# Designing a nanobody against a Burkholderia phage protein

A lone histidine sits in a loop beside a set of strands rich in aspartate and glutamate. This is the binding site on the target, a bacteriophage protein from the Burkholderia cepacia complex. All structures and changes in binding described here come from prediction, not measurement.

Target sequence: MVMHRRVQRNATDDSLAVISGVMSYLGARFMRLIVELNGVDPTTGEDVCLSKCEAGEYGHDFLLHKINPVLDEGAARYGGRLDSLRALHVELAVSISSDDESFRPAFSLDARTISKLSAAGAAFDFDPYV

Starting nanobody: QVQLQESGGGLVQAGGSLRLSCAASGIIVSFYIGAWYRQTPGKQRERIAIIVRNGSTIYVDSVKGRFTISRDDAKNTMYLQMNSLIPEDTAVYYCNLRTLRPSSGIEFWGRGTQVTVSS

Computed backbone of the complex, before any changes:
């Protein structure tokens, strides 16, 4: 007789993202994407965050649609042009957190996005296992 | 596994020179922002020199003109050349490699090497 099923995890989740906790409890997958443009102040050596966005999902062309606005916003905040960002030694960083061990993220960049990264002198940093 | 191994520390008389080395394995040094820190007992660790990915360097005023941070990509090693040493330079020196992601960034530290400058 099966009076006690194997118990699912408790409804109470830890301090991680609320969406992540709910999805893990229900057996759904957690996903968090962060795209940020960071630099180094050339006088002080201090880190500066120029632009950032977050999302709770990731798809095939998704990264392209996050990178372009982050670059444009960073340029608008500093000097108004992509090449002004060269003075800050910027990094375009992509971080993905997921509870899905089978997650295999792919991405594509078009020639225009690559040209914008080059104009900014940006390093590209991709870590899909944060 | 990533490891940073400092070497080149020791005892030196004032006015002397030392070259610290930070040999890296498991990562490529030139992909990161490199730095040297130092710490004296009872004080917070101080960042004294930075080398950014394109090779540009930044120093705090107390070491500018006396210390030079550099790297050799073929040896996967970062250096700190320390000239005109004074007793106030006595500290444990740490190498550091990091990215610019403030909340989830990758950061690696060496174990530190003692530099002692005697008068």
């Amino acid at each position: 007789m099966v009076m006690h099923r194997r118990v699912q995890r408790n409804a109470t989740d830890d301090s991680l993202a609320v969406i992540s906790g709910v999805m893990s409890y229900l057996g759904a997958r957690f996903m968090r994407l962060i795209v940020e443009l960071n630099g180094v102040d050339p006088t002080t050596g201090e880190d500066v965050c120029l632009s950032k966005c977050e999302a709770g999902e990731y798809g095939h062309d998704f990264l392209l649609h996050k990178i372009n606005p982050v670059l444009d916003e960073g340029a608008a905040r500093y000097g108004g042009r992509l090449d002004s960002l060269r003075a800050l030694h910027v990094e375009l960083a992509v971080s993905i957190s997921s509870d899905d061990e089978s997650f295999r993220p792919a991405f594509s960049l078009d020639a225009r996005t690559i040209s914008k990264l080059s104009a900014a002198g940006a390093a590209f940093d991709f870590d899909p296992y944060v | 596994q990533v490891q940073l191994q400092e070497s080149g520390g020791g005892l030196v008389q004032a006015g002397g020179s030392l070259r610290l080395s930070c040999a890296a394995s498991g990562i490529i040094v030139s992909f990161y922002i490199g730095a040297w820190y130092r710490q004296t007992p009872g004080k917070q660790r101080e960042r004294i020199a930075i080398i950014v990915r394109n090779g540009s360097t930044i120093y705090v005023d107390s070491v500018k003109g006396r210390f030079t941070i550099s790297r050799d990509d073929a040896k996967n090693t970062m250096y700190l050349q320390m000239n005109s040493l004074i007793p106030e330079d006595t500290a444990v020196y740490y190498c550091n490699l990091r990215t610019l992601r403030p909340s989830s960034g990758i950061e690696f530290w060496g174990r530190g090497t003692q530099v002692t400058v005697s008068s």

Numbering is sequential along each chain, with no antibody scheme. Every substitution is in the binder, and each trial is made from and compared with the working design, the best so far.

## Trial 1: V52Q and L100H

Predicted affinity falls sharply. Beforehand, V52 in CDR2 rests on the target's histidine, H89. L100 in CDR3 lies against target N38, G39, V40 and E91, with backbone hydrogen bonds to N38 and E91. Both replacements are more polar and may suit these packing roles poorly, but the variant cannot be placed reliably.

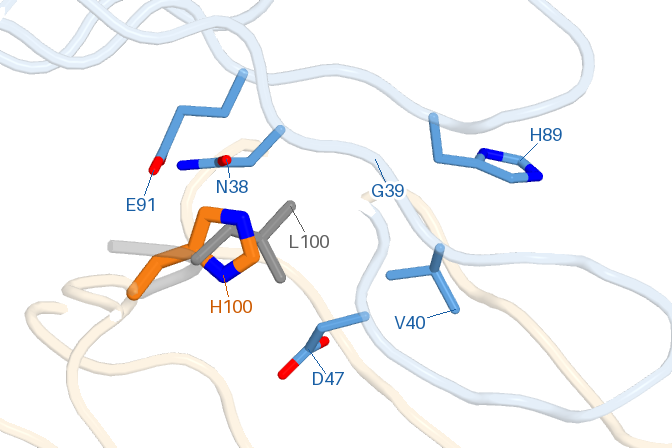
L100H near target N38, V40 and E91, with the old side chain gray, the new one orange and target residues blue. Here and below, any dashes link polar atoms that lie close in one sampled model; only those that persist from model to model count as bonds in the text.

## Trial 2: I50M and V52E

This pair comes out behind in the prediction. I50 in CDR2 normally covers target G45, while V52 meets H89. Methionine is more flexible than isoleucine, and glutamate brings negative charge to an acidic site. Either could contribute, though no dependable binding pose emerges.

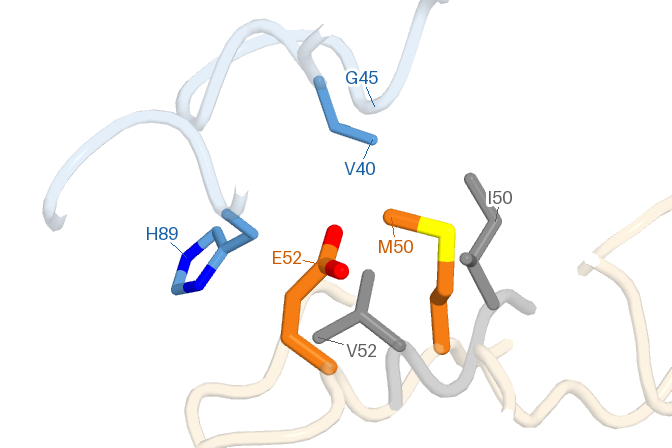
V52E and I50M with target V40, G45 and H89.

## Trial 3: I50F and L100P

The variant is predicted to bind far more weakly. Phenylalanine adds bulk over target G45. Proline removes both the leucine side chain and the backbone NH at position 100, where the main chain bonds to the target. Its placement is too uncertain to confirm either explanation.

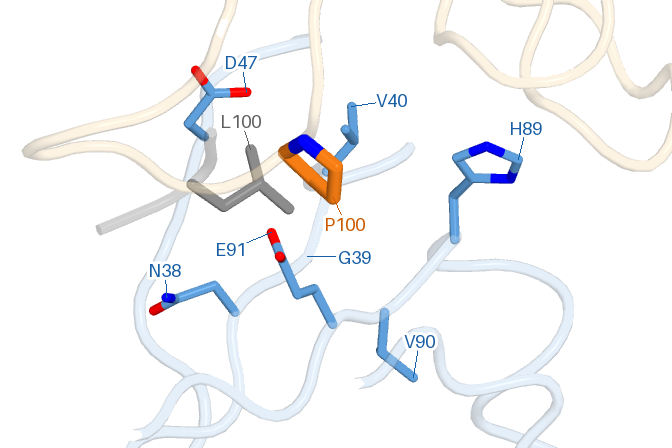
L100P beside target N38, G39, V40 and E91.

## Trial 4: V52H and R98S

The combination underperforms in silico. R98 in CDR3 forms a salt bridge with target D47, which serine cannot maintain, and histidine puts a larger ring where valine meets H89. Losing the charge pair is a plausible cost, but the new contacts are unresolved.

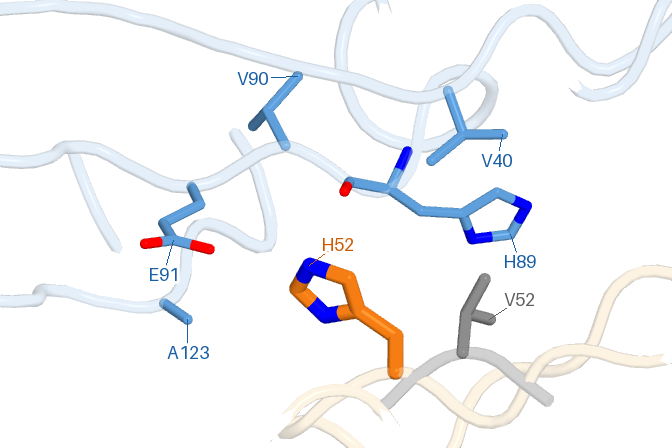
V52H near target V40, H89 and E91.

## Trial 5: R53P and T99R

Together these are predicted to be advantageous. In CDR2, R53 pairs with target E91 and touches A123, whereas proline makes no lasting contact. In CDR3, T99 only grazes E91 and D125, but R99 packs against E91 and takes over the salt bridge.

Binder L100 also reaches target D47, and binder R101 gains packing on D125 while losing its hydrogen bond to S95. E91 may be better served from CDR3, although the two effects cannot be separated. Both substitutions enter the working design.

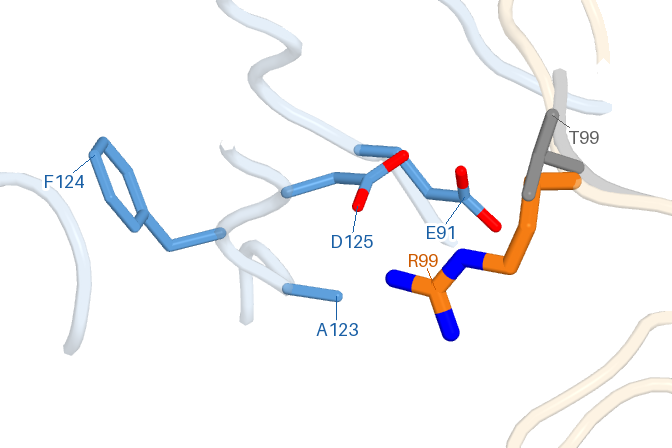
T99R with target E91, A123, F124 and D125.

## Trial 6: N54R and F108N

The pair is predicted to be tolerated, with little change. N54 in CDR2 hydrogen bonds to target H89, while arginine instead sits near the like charge of target R86. Position 108 in CDR3 makes no consistent contact in either form. Binder R101 and P102 lose packing on D125 and N38, respectively, apparently at little net cost. Neither substitution is kept.

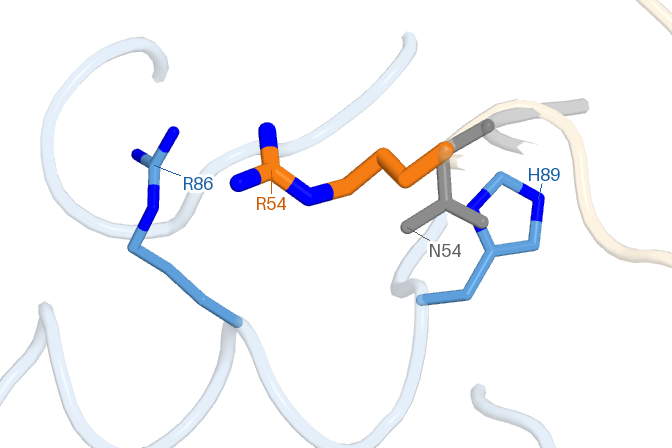
N54R near target R86 and H89.

## Trial 7: P102Y and S103Y

Predicted affinity stays about level. In CDR3, P102 touches target N38. Y102 extends that packing to D47, V48 and C49, and hydrogen bonds to the backbone of D47 and V48 and, through its own backbone, to E36.

Y103 gives up serine's hydrogen bond to target E36, keeps I34 and reaches D13 and R32. Binder R101 loses packing on D125. Gains and losses may cancel, and the working design stands.

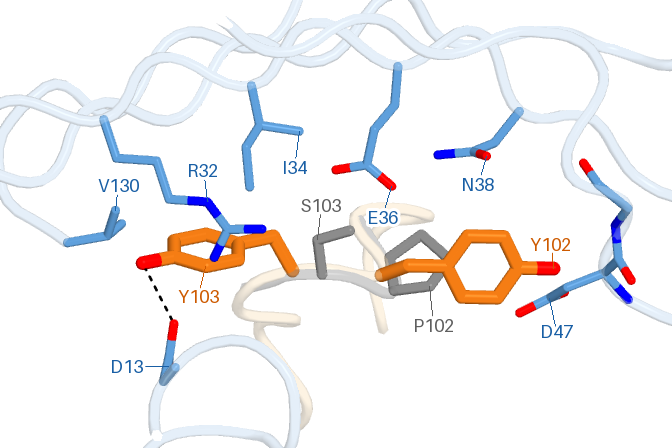
S103Y and P102Y with target D13, R32, I34, E36, N38, D47 and V48.

## Trial 8: L100E and R101I

These substitutions are predicted to be severely damaging. R101 in CDR3 lies on target A93 and forms salt bridges with D125 and D127, which isoleucine cannot do. Glutamate replaces a packed leucine close to target D47 and E91. A charge mismatch is likely, though the model finds no convincing pose.

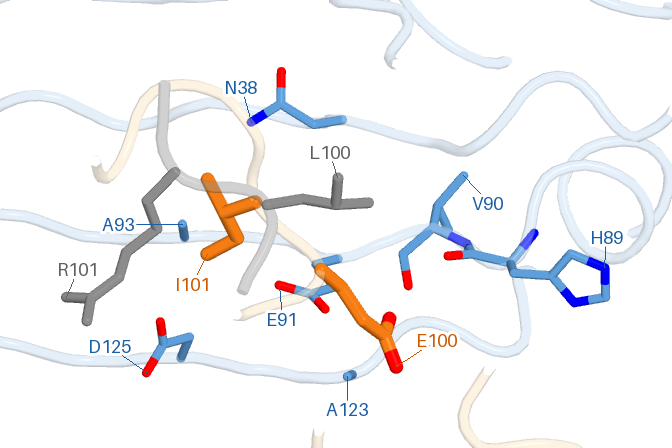
L100E and R101I laid onto the earlier design's pose, with target N38, E91, A93 and D125.

## Trial 9: N54D and P102L

This variant is predicted to bind more tightly. D54 loses asparagine's hydrogen bond to target H89 and has no stable partner. L102 keeps proline's contact with target N38, adds D47 and C49, and forms a backbone hydrogen bond to E36, plausibly because replacing proline frees an NH.

Binder I33, P53 and L100 now settle against H89, while R101 loses its D127 salt bridge and its packing on D125. Y102 also bonded to E36 without a net gain, so that bond may be only part of the explanation. Both substitutions are carried forward.

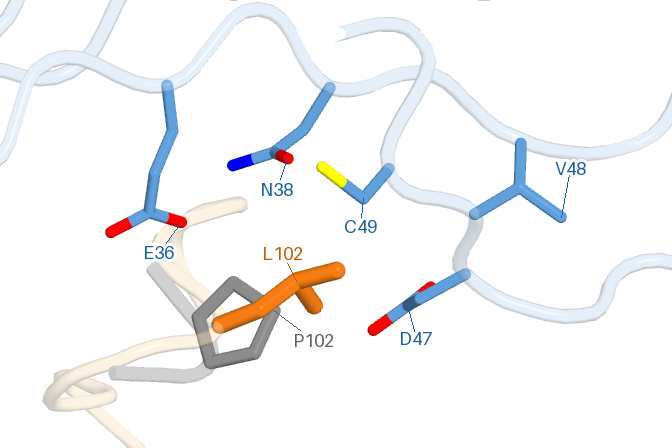
P102L with target E36, N38, D47, V48 and C49.

## Trial 10: L100Y and R101V

The pair falls far behind in the prediction. Y100 touches only target N38 and E91, losing leucine's backbone bonds and wider packing. V101 retains none of arginine's contacts with A93, V94, S95 and D125. The binder shifts, breaking the R99 salt bridge to target E91 and the L102 bond to E36. These neighbouring CDR3 contacts appear to depend on one another.

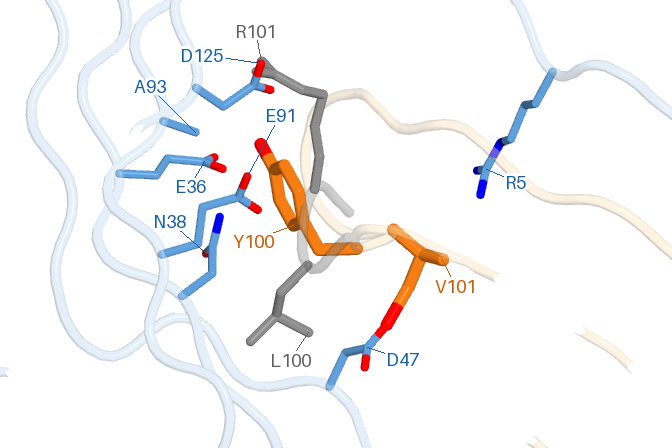
L100Y and R101V near target N38, D47, E91, A93 and D125.

## Trial 11: S56T and L100R

Predicted affinity drops steeply. T56 in CDR2 touches target L88 just as serine does. R100, however, keeps only packing on N38 and loses the backbone bonds, while binder R101 lets go of target A93, V94 and S95. Position 100 is the likelier cause, suggesting that fit matters more there than a charge complementary to the acidic site.

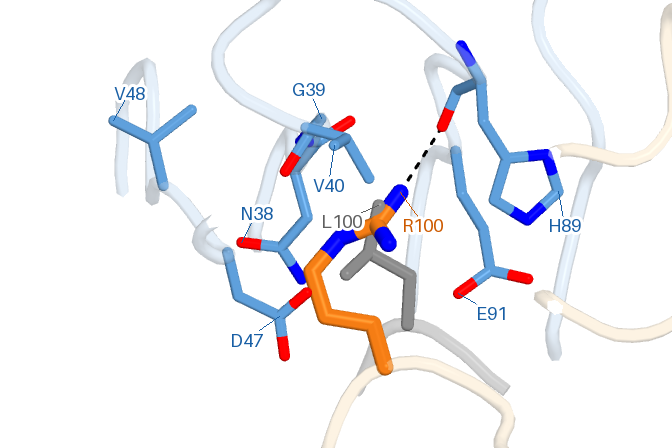
L100R with target N38, V40, D47, H89 and E91.

## Trial 12: S56I and I58M

The variant underperforms badly in silico. Position 56 moves from target L88 to H89. I58 in CDR2 spans target P42, G45 and L88, but methionine touches V40 instead. The binder changes position, and its I33, P53 and L100 all leave H89. The longer side chains may fit these target loops poorly.

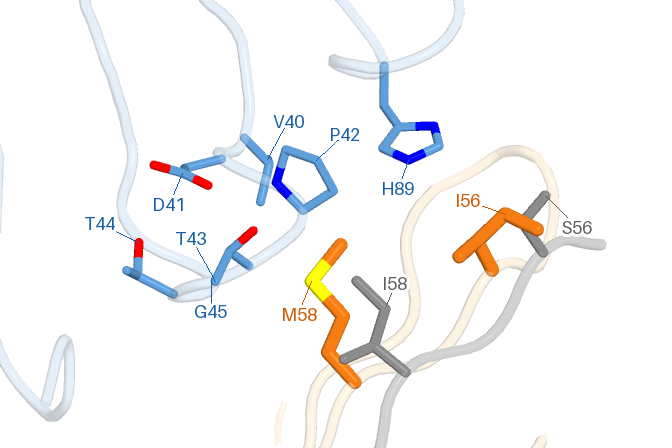
I58M and S56I with target V40, P42, G45 and H89.

## Trial 13: P53E and L102Y

The combination is predicted to be damaging. E53 keeps proline's packing on target H89 and adds a backbone hydrogen bond to it, while binder V52 gains L88. Y102 loses leucine's hold on target E36, N38, D47 and C49. Binder L100 also loses V40, and R101 its bond to V94. Tyrosine made extensive contacts here in trial 7, so its fit seems to depend on its neighbours.

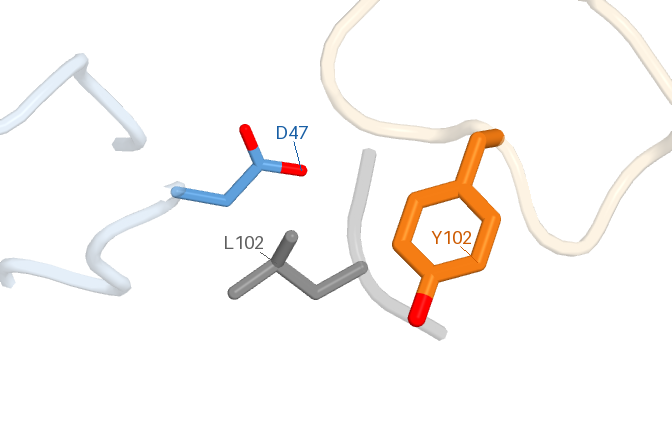
L102Y near target D47, with the old binder laid onto the new pose.

## Trial 14: I58V and S103D

Binding is predicted to be weaker. The shorter V58 keeps target G45 and touches T44, but loses P42 and L88. S103 hydrogen bonds to target E36 and S95, whereas aspartate rests on I34 with its charge close to that of E36. Repulsion and reduced packing probably outweigh a new salt bridge from binder R99 to target D125.

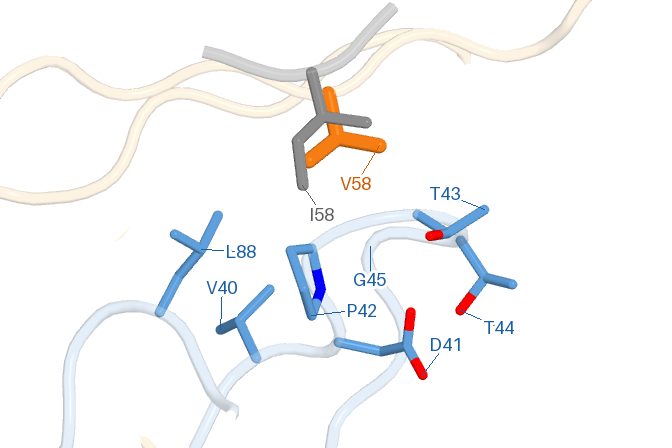
I58V with target P42, T44, G45 and L88.

## Trial 15: I33F and L102K

This pair comes out behind in the prediction. In CDR1, F33 keeps isoleucine's contact with target H89 and adds V40. K102 retains the backbone bond to E36 and forms a salt bridge with D47, but loses N38 and C49.

Binder R99 and R101 gain contacts with target E91, and S104 with V130. Binder L100 loses target D47, and framework R47 loses its bond to target T44. These mixed changes do not clearly explain the result.

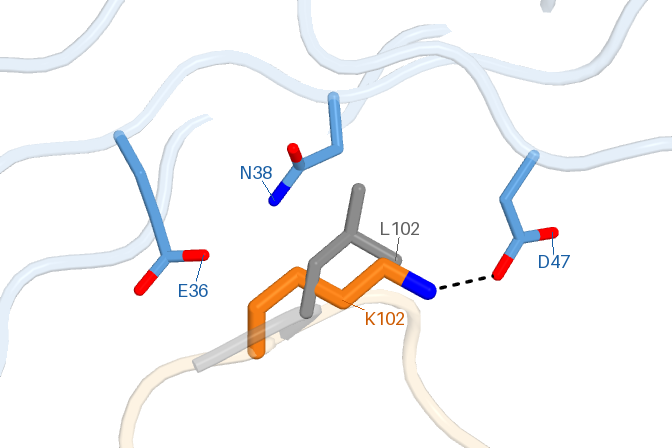
L102K near target E36, N38 and D47, with the old binder laid onto the new pose.

## Trial 16: I50L and R98L

Predicted affinity falls a long way. L50 changes the branching of the side chain over target G45, and L98 removes the salt bridge to D47. The complex cannot be modelled with confidence. Both variants lacking R98 fare poorly, which suggests that its charge matters, though each carries a second substitution.

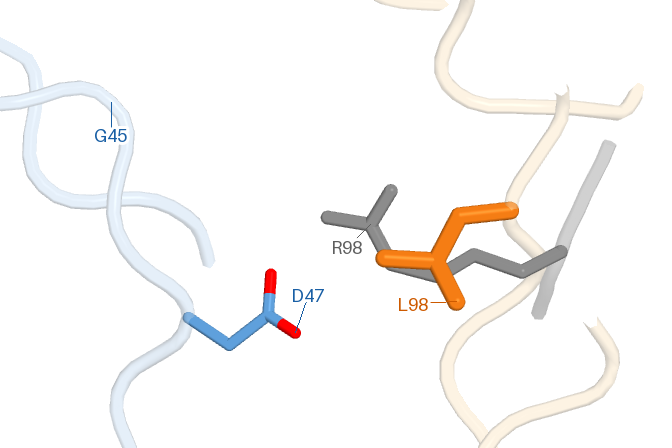
R98L with target G45 and D47.

## The final design

The best design comes from trial 9 and carries R53P, N54D, T99R and P102L. It is predicted to bind far more tightly than the start, with moderate confidence in the modelled interface.

Final nanobody: QVQLQESGGGLVQAGGSLRLSCAASGIIVSFYIGAWYRQTPGKQRERIAIIVPDGSTIYVDSVKGRFTISRDDAKNTMYLQMNSLIPEDTAVYYCNLRRLRLSSGIEFWGRGTQVTVSS

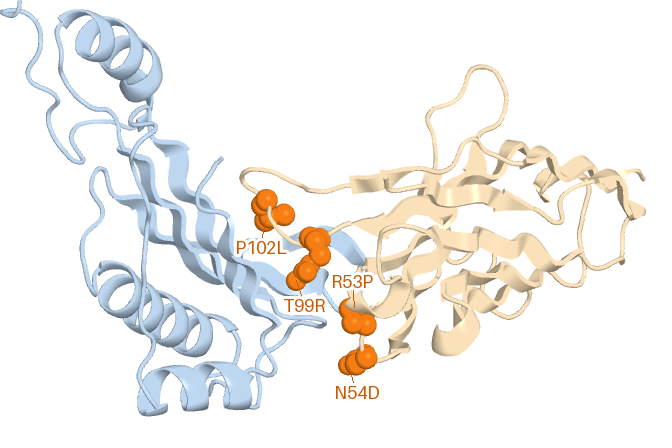
The whole final complex, with the target pale blue, the binder pale orange and side chains that differ from the start as orange spheres.

## What this target wants

The predictions favor a CDR3 that combines positive charge with backbone hydrogen bonds. Binder R98, R99 and R101 pair with target D47, E91 and D125, respectively. Leucines at 100 and 102 pack around target N38 while their backbones bond to N38, E91 and E36. A small, neutral serine at 103 bonds to E36 and S95.

Around this core, the predictions favor compact side chains: binder I33, V52 and P53 on target H89, S56 on L88, I50 on G45, and I58 across P42, G45 and L88. Framework R47 adds a salt bridge to target E46 and bonds to the backbone of T44 and G45.

The predictions argue against replacing L100, removing the arginines at 98 and 101, placing acids at 100 or 103, and reshaping positions 50, 52 or 58. Positions 54 and 108 appear more permissive. Because every substitution was tested in a pair, these preferences for single positions remain inferences.